A two-helix minibinder against D-ribose pyranase

The starting design was a 67-residue minibinder that laid both of its helices against D-ribose pyranase from Cronobacter sakazakii.

Target: MKKGTVLHSGISSVISRLGHTDTVVVCDAGLPIPSTTERIDLALTQGVPGFLQVVDVVTQEMQVEAAILAEEIKQHNPQLHETLLGQIERLQQHQGNTITVRYVSHEQFKLKTADSQAVIRSGECSPYANIILCAGVTF

Starting design: HRRIRRRLRRLFSLLRSLFERLRRYRRLLRKYRGDPEAQAILRRKIANTIERIFEYIRMIREVIASA

Co-folded model of the target and the binder:
């Protein structure tokens, strides 16, 4: 069930239809998005909206049980990575569950993107700012 | 009974969404008829969706049986 401050009709629609184990991707401006996956393009200009801002908004409306990141974020974008992990920790506390964070190669990340219900593109220009959010049970 | 009805409404809503998802994938199969990579992805999505449909039908039956 969708509640909260998400005004974007496409995002709201996707979130309301998510079942257990479905995924949604939030990506930087450069991630290739497969033609077979719904594209929700929020990019207005360089850096707007920011990746972390979009993740925050999406996760306010979505029950998350796992997140997948590319390993490369650790070395190539460590500050955003650290901030993101803090954001996930706060989300976990708010939801009252455990959110499992997994890392895969960027190449595997791109392949997994094809299996998502939607890819939400931010204006984020820093590297490897991409996350697969795995829907949990909301009962 | 209130808890059971709410759970059933949620499960049927999700099941309806899965059938809509199937229809969308079938439309995309036609759209990308000449693209073998897209065909492979979409056929995998369809197979997974069908599996999920059977899983949700089973869950609905279990909830009804426990009532």
């Amino acid at each position: 069930m969708k509640k909260g401050t998400v005004l974007h009709s496409g995002i709201s629609s996707v979130i309301s239809r998510l079942g257990h184990t479905d995924t949604v991707v939030v990506c930087d401006a450069g991630l290739p998005i497969p033609s077979t996956t719904e594209r929700i393009d929020l990019a207005l200009t360089q850096g707007v909206p920011g990746f972390l801002q979009v993740v925050d908004v999406v996760t306010q409306e979505m029950q998350v049980e796992a997140a997948i990141l590319a390993e490369e974020i650790k070395q190539h974008n460590p500050q955003l990575h650290e901030t993101l992990l803090g954001q996930i920790e706060r989300l976990q506390q708010h939801q009252g569950n455990t959110i499992t964070v997994r890392y895969v190669s960027h190449e595997q990340f791109k392949l997994k993107t094809a299996d998502s219900q939607a890819v939400i593109r931010s204006g984020e220009c820093s590297p490897y700012a991409n996350i697969i959010l795995c829907a949990g049970v909301t009962f | 009974h209130r808890r059971i009805r709410r759970r059933l409404r949620r499960l049927f809503s999700l099941l309806r969404s899965l059938f809509e998802r199937l229809r969308r994938y079938r439309r995309l199969l036609r759209k990308y008829r000449g693209d073998p990579e897209a065909q492979a992805i979409l056929r995998r999505k369809i197979a997974n969706t069908i599996e999920r449909i059977f899983e949700y039908i089973r869950m609905i039956r279990e909830v009804i049986a426990s009532a």

All structures and outcomes here were computed, not measured. Residues belong to the binder unless marked as the target's.

On helix 1, R10 rested on target F139, S17 on target R17 and Y32 on target S35, while R21 bonded to target D22 and Q117. On helix 2, I41, R44 and K45 met target A114 to S116, L42 touched target T36, and R52 reached target H20 and D22. This was the first baseline, the best design so far, on which mutations were made and judged.

The first design combined S17D, E20D and I41H. S17 and, faintly, E20 had touched target R17, and I41 had packed against target A114. The predicted effect on binding was unfavorable, and no reliable pose emerged. Losing the nonpolar isoleucine may have contributed.

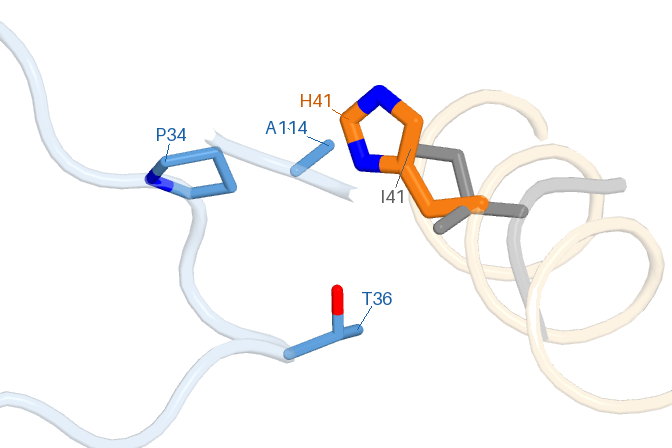
I41H is shown near target P34, T36 and A114, with the old side chain gray, the new one orange and target residues blue. Each close-up shows one of several predicted models, with close polar atoms joined by dashes; the description keeps to bonds found in a majority of the models.

H1S changed a residue with no stable contact, and R52K one that bonded to the target H20 backbone and formed a salt bridge with target D22. Predicted affinity improved, and this became the baseline. K52 kept both interactions and added a hydrogen bond to target T21, so lysine's compact charged tip may have fitted better, though it was not tested alone.

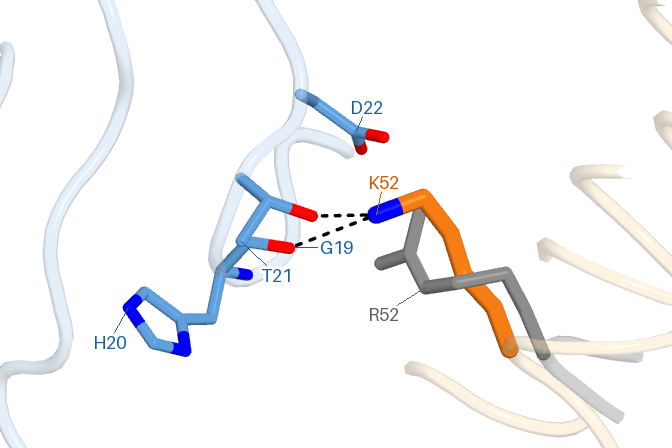
R52K is shown beside target G19, H20, T21 and D22.

Next came R7K and N48Y. R7 had grazed target F139, and N48 had no regular partner. The design was predicted to be a far inferior binder. It could not be placed with confidence, leaving no contacts to explain why.

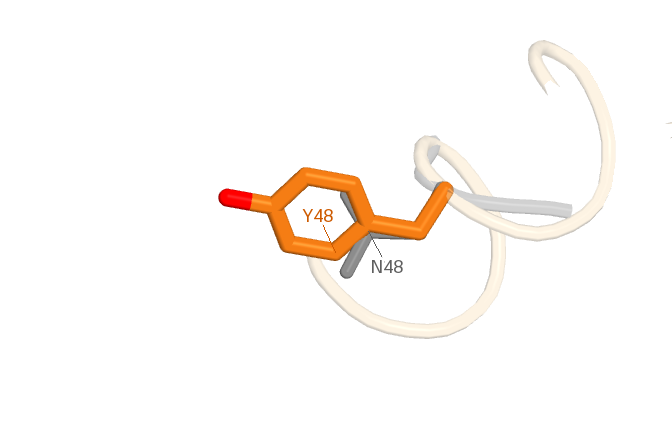
N48Y is overlaid on the earlier pose, with no target residue near enough to draw.

R21Q replaced the arginine linking target D22 and Q117, and Y32R a ring that now only brushed target S35. This design was expected to bind much less avidly than the baseline, and its pose was uncertain. Neutral glutamine cannot form a salt bridge, a plausible part of the loss.

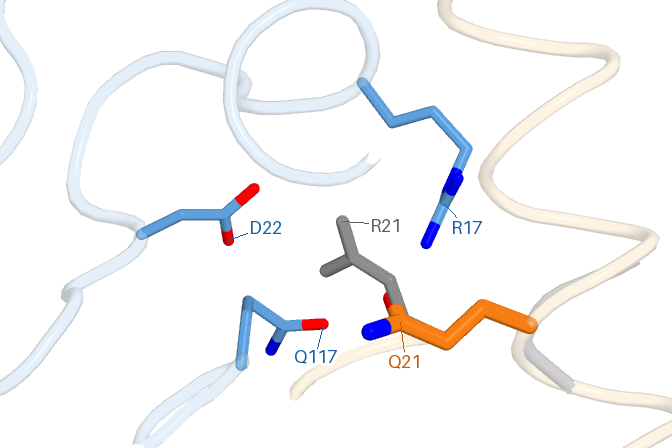
R21Q is overlaid on the earlier pose, near target R17, D22 and Q117.

R7Y was paired with K45L. R7 lay at the edge of target F139, and K45 donated hydrogen bonds to the backbone of target A114 and S116. The computed effect on binding was unfavorable. Y7 packed against target F139, L45 against target D115 and Y32 against target T36, but this apparently did not repay the lost hydrogen bonds.

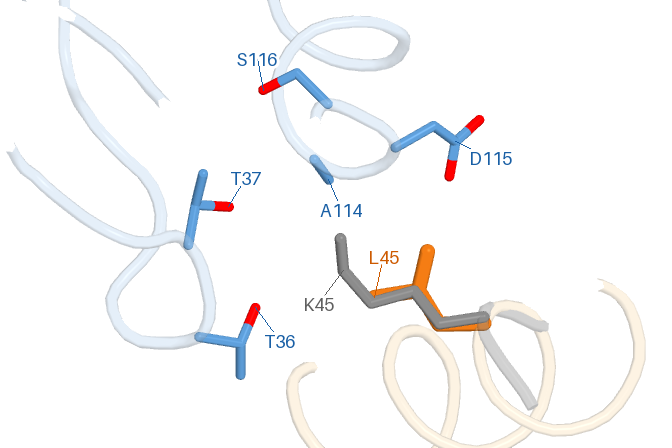
K45L is shown with target A114, D115 and S116.

Another design carried R10Y, S17Q and R21E. R10 had skimmed target S16, L18 and F139, S17 had skimmed target R17, and R21 had held target D22 and Q117. Modelled affinity declined, and the binder shifted. E21 paired with target R17, Q17 bonded to target S13 and R17, and Y10 only grazed target S16, while K52 lost target T21. The charge reversal probably encouraged a different, poorer arrangement.

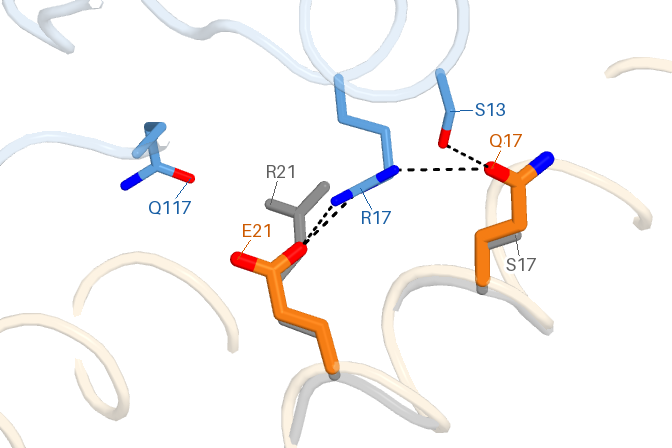
R21E and S17Q are shown near target S13, R17 and Q117, with the old binder laid onto the new pose.

S17V, I41A and V63A altered, respectively, a light contact with target R17, packing on target A114 and a position without a partner. The result was predicted to be an equivalent binder and was not kept. V17 packed against target R17, while A41 only brushed target T36. R10, L14 and E20 gained contacts with target L18, G19 and R17, so gains on helix 1 may have offset a loss on helix 2.

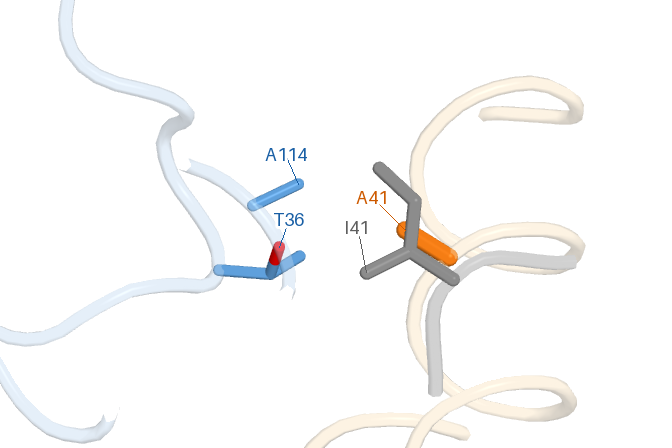
I41A is shown with target T36 and A114.

S17Y and Y32L changed residues lightly touching target R17 and S35, and N48R changed the unengaged asparagine. The design was expected to bind far less avidly than the baseline. Without a dependable pose, crowding by the larger residues at 17 and 48 remained only a guess.

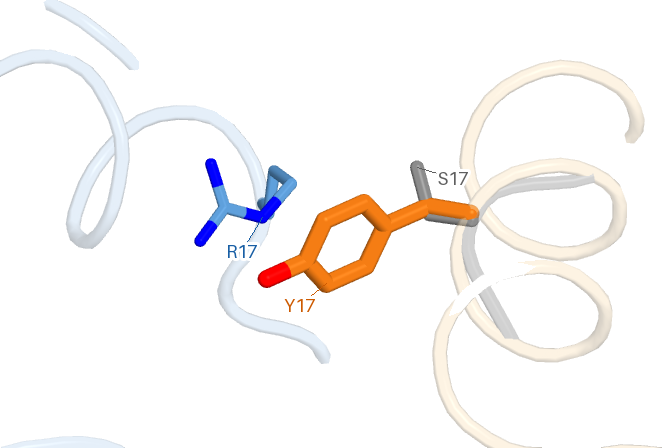
S17Y is overlaid on the earlier pose beside target R17.

R7E, R21Q and I41K replaced residues facing target F139, target D22 and Q117, and target A114, in that order. The predicted effect on binding was strongly unfavorable, with no trustworthy pose. Every design replacing R21 had fared worse, suggesting that its salt bridge mattered, although other mutations always came along.

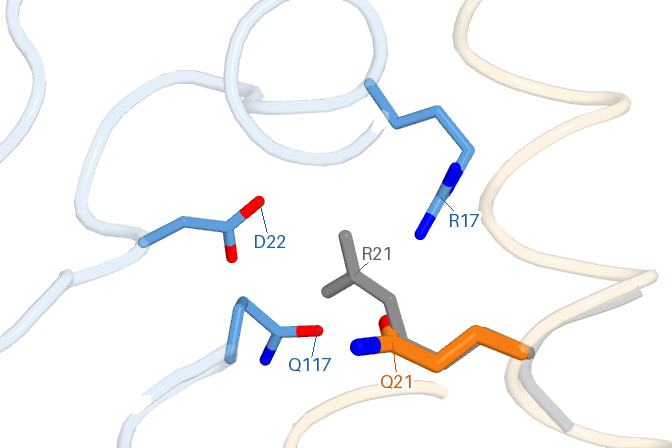
R21Q is drawn on the earlier pose among target R17, D22 and Q117.

S13F, N48Y and E51R all changed residues lacking steady contact with the target. Predicted affinity improved greatly, giving a new baseline. F13 and L14 packed against target R17, and Y48 hydrogen-bonded to target T21 and D22, although K52 lost its salt bridge. R51 stayed unengaged. The aromatic side chains probably spanned gaps that serine and asparagine could not. N48Y had fared badly alongside R7K, however, so it was no guarantee of a gain.

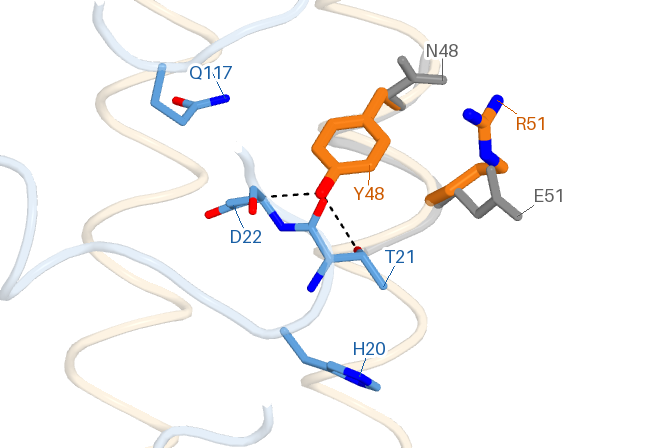
N48Y and E51R are shown with target H20, T21, D22 and Q117.

A38S, I41Y and Y56H followed. A38 had grazed target T36, I41 had rested on target A114, and Y56 had skimmed target G19, H20 and F139. This was predicted to be a much poorer binder, and it found no convincing pose. Tyrosine may have been too bulky at 41.

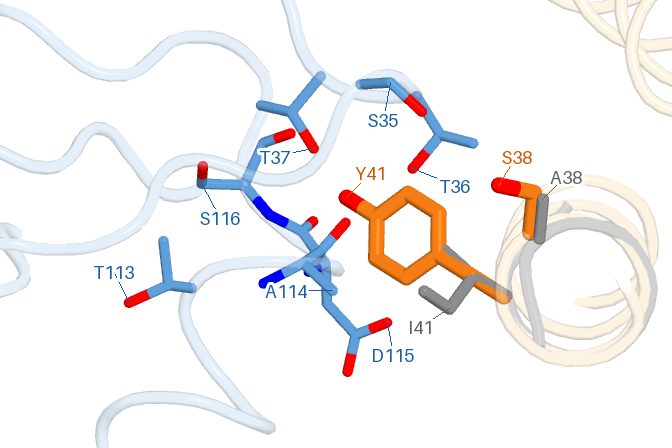
I41Y and A38S are overlaid on the earlier pose, near target T36, A114 and D115.

R7L and L11Y both faced target F139, which R7 touched lightly and L11 more fully. The design was expected to bind about as avidly as the baseline, which stayed. L7 settled against that ring while Y11 lost contact, so one nonpolar contact seemed to substitute for another.

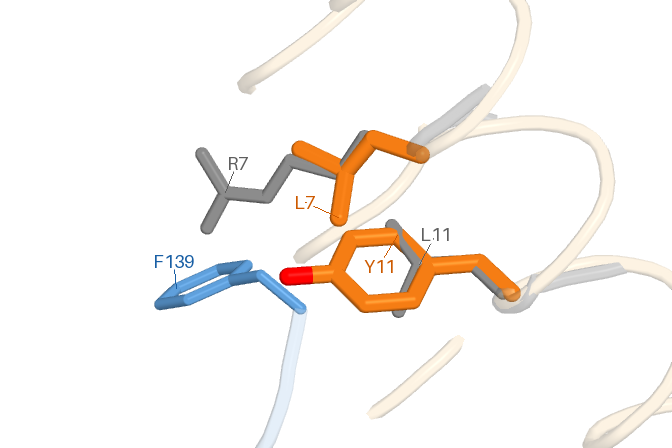
R7L and L11Y are shown around target F139.

L29K changed a residue with no partner, and M59E one packed against target F139. The predicted effect on binding was about null, and neither was kept. K29 made no contact and E59 scarcely reached the ring, but a new hydrogen bond from Y25 to target Q117 may have compensated.

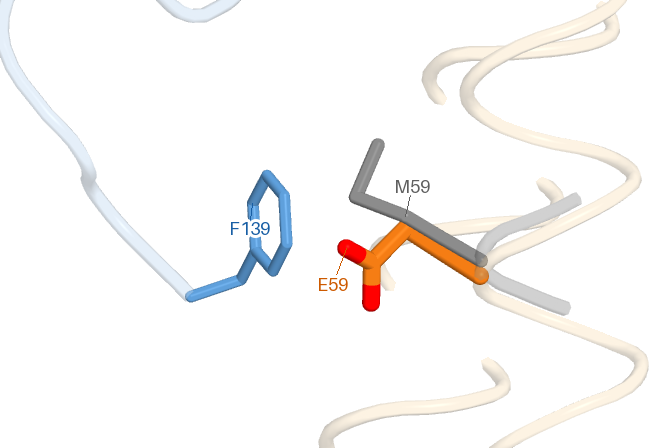
M59E is shown beside target F139.

Y32F, Y48N and K52Q came together. Y32 had leaned on target S35, Y48 had bonded to target T21 and D22, and K52 to target H20 and T21. Computed affinity declined. F32 packed against target S35 and T36, and Q52 bonded to target D22, but N48 reached nothing steadily. The thinner hydrogen-bond network was the likely cost.

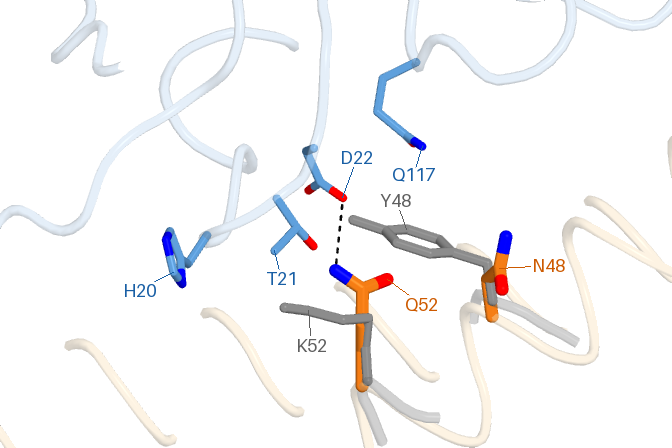
K52Q and Y48N are shown with target H20, T21, D22 and Q117.

R7P and L11I changed neighbors of target F139, and Y32S the ring on target S35. The design was predicted to be an inferior binder. I11 kept its packing and I41 gained target T36, but P7 and S32 lost contact. Proline may also have disturbed helix 1, since it cannot donate a backbone hydrogen bond.

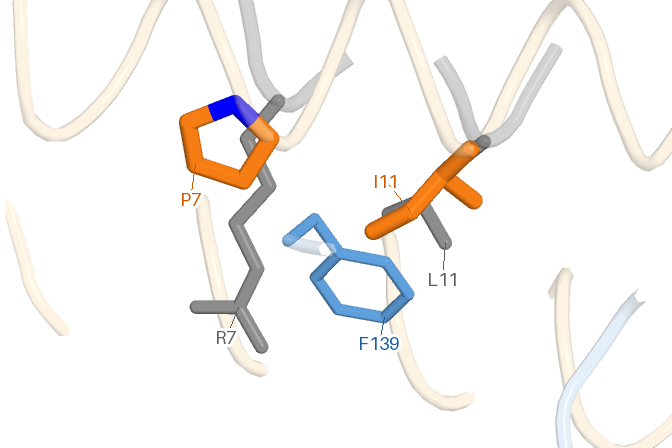
L11I and R7P are shown near target F139.

Then came R10K, L14H and A38F. R10 had bonded to the target S16 backbone, L14 had rested on target R17, and A38 had brushed target T36. The design was expected to bind far less avidly than the baseline. Its placement was unreliable, so contacts could not identify the cause.

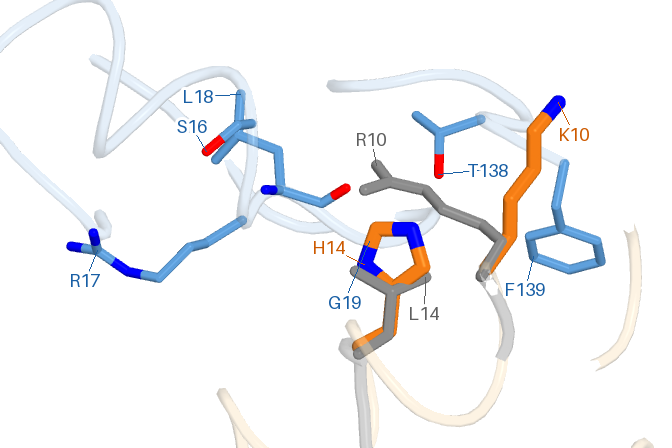
R10K and L14H are overlaid on the earlier pose, near target S16, R17, G19 and F139.

S17V and M59L changed residues packed against target R17 and F139, and V63A one without a partner. The predicted effect on binding was favorable, and the mutations were kept. V17 and L59 retained those contacts, L14 moved from target R17 to target G19, and Y32 and Y56 gained packing on target T36 and F139. S17V and V63A had been neutral alongside I41A, so keeping I41, adding L59 or the changed baseline could explain the difference.

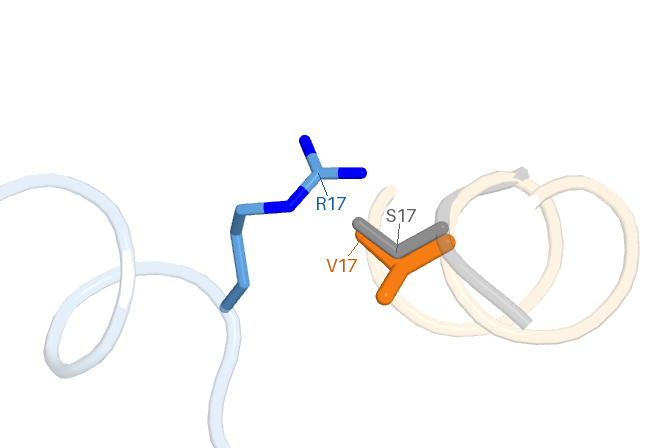
S17V is shown beside target R17.

That design was the best overall, predicted to bind far better than the start. It carried H1S, S13F, S17V, N48Y, E51R, R52K, M59L and V63A.

Final design: SRRIRRRLRRLFFLLRVLFERLRRYRRLLRKYRGDPEAQAILRRKIAYTIRKIFEYIRLIREAIASA

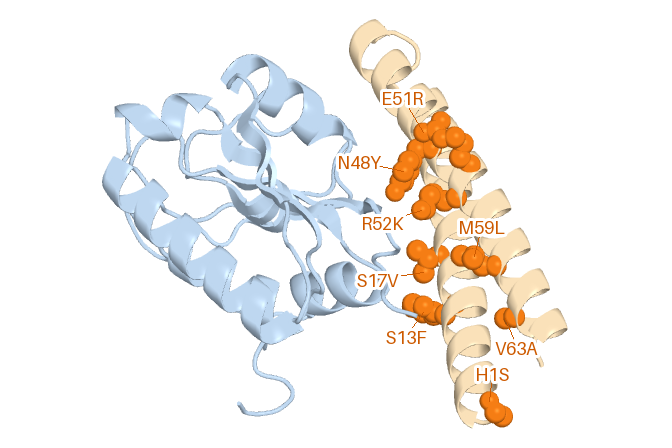
The whole final complex is shown with the target pale blue, the binder pale orange and side chains that differ from the start as orange spheres.

Because mutations came in groups, the preferences of single positions are inferences. The predictions favor a polar network on target H20, T21 and D22, made by arginine at 21, tyrosine at 48 and lysine at 52. Around target F139 they favor nonpolar packing from L11, L14, Y56 and L59, with some room for substitution. Target R17 suits F13 and V17 along its side chain and E20 at its charge, while R10 bonds to the nearby backbone. Target A114 to S116 suits a medium nonpolar residue at 41 and positive hydrogen-bond donors at 44 and 45, and target S35 and T36 suit an aromatic ring at 32.

The predictions argue against removing the positive charge at 21 or 45, putting aromatic or charged residues at 41, and placing proline in helix 1. They favor added packing that leaves the polar anchors in place.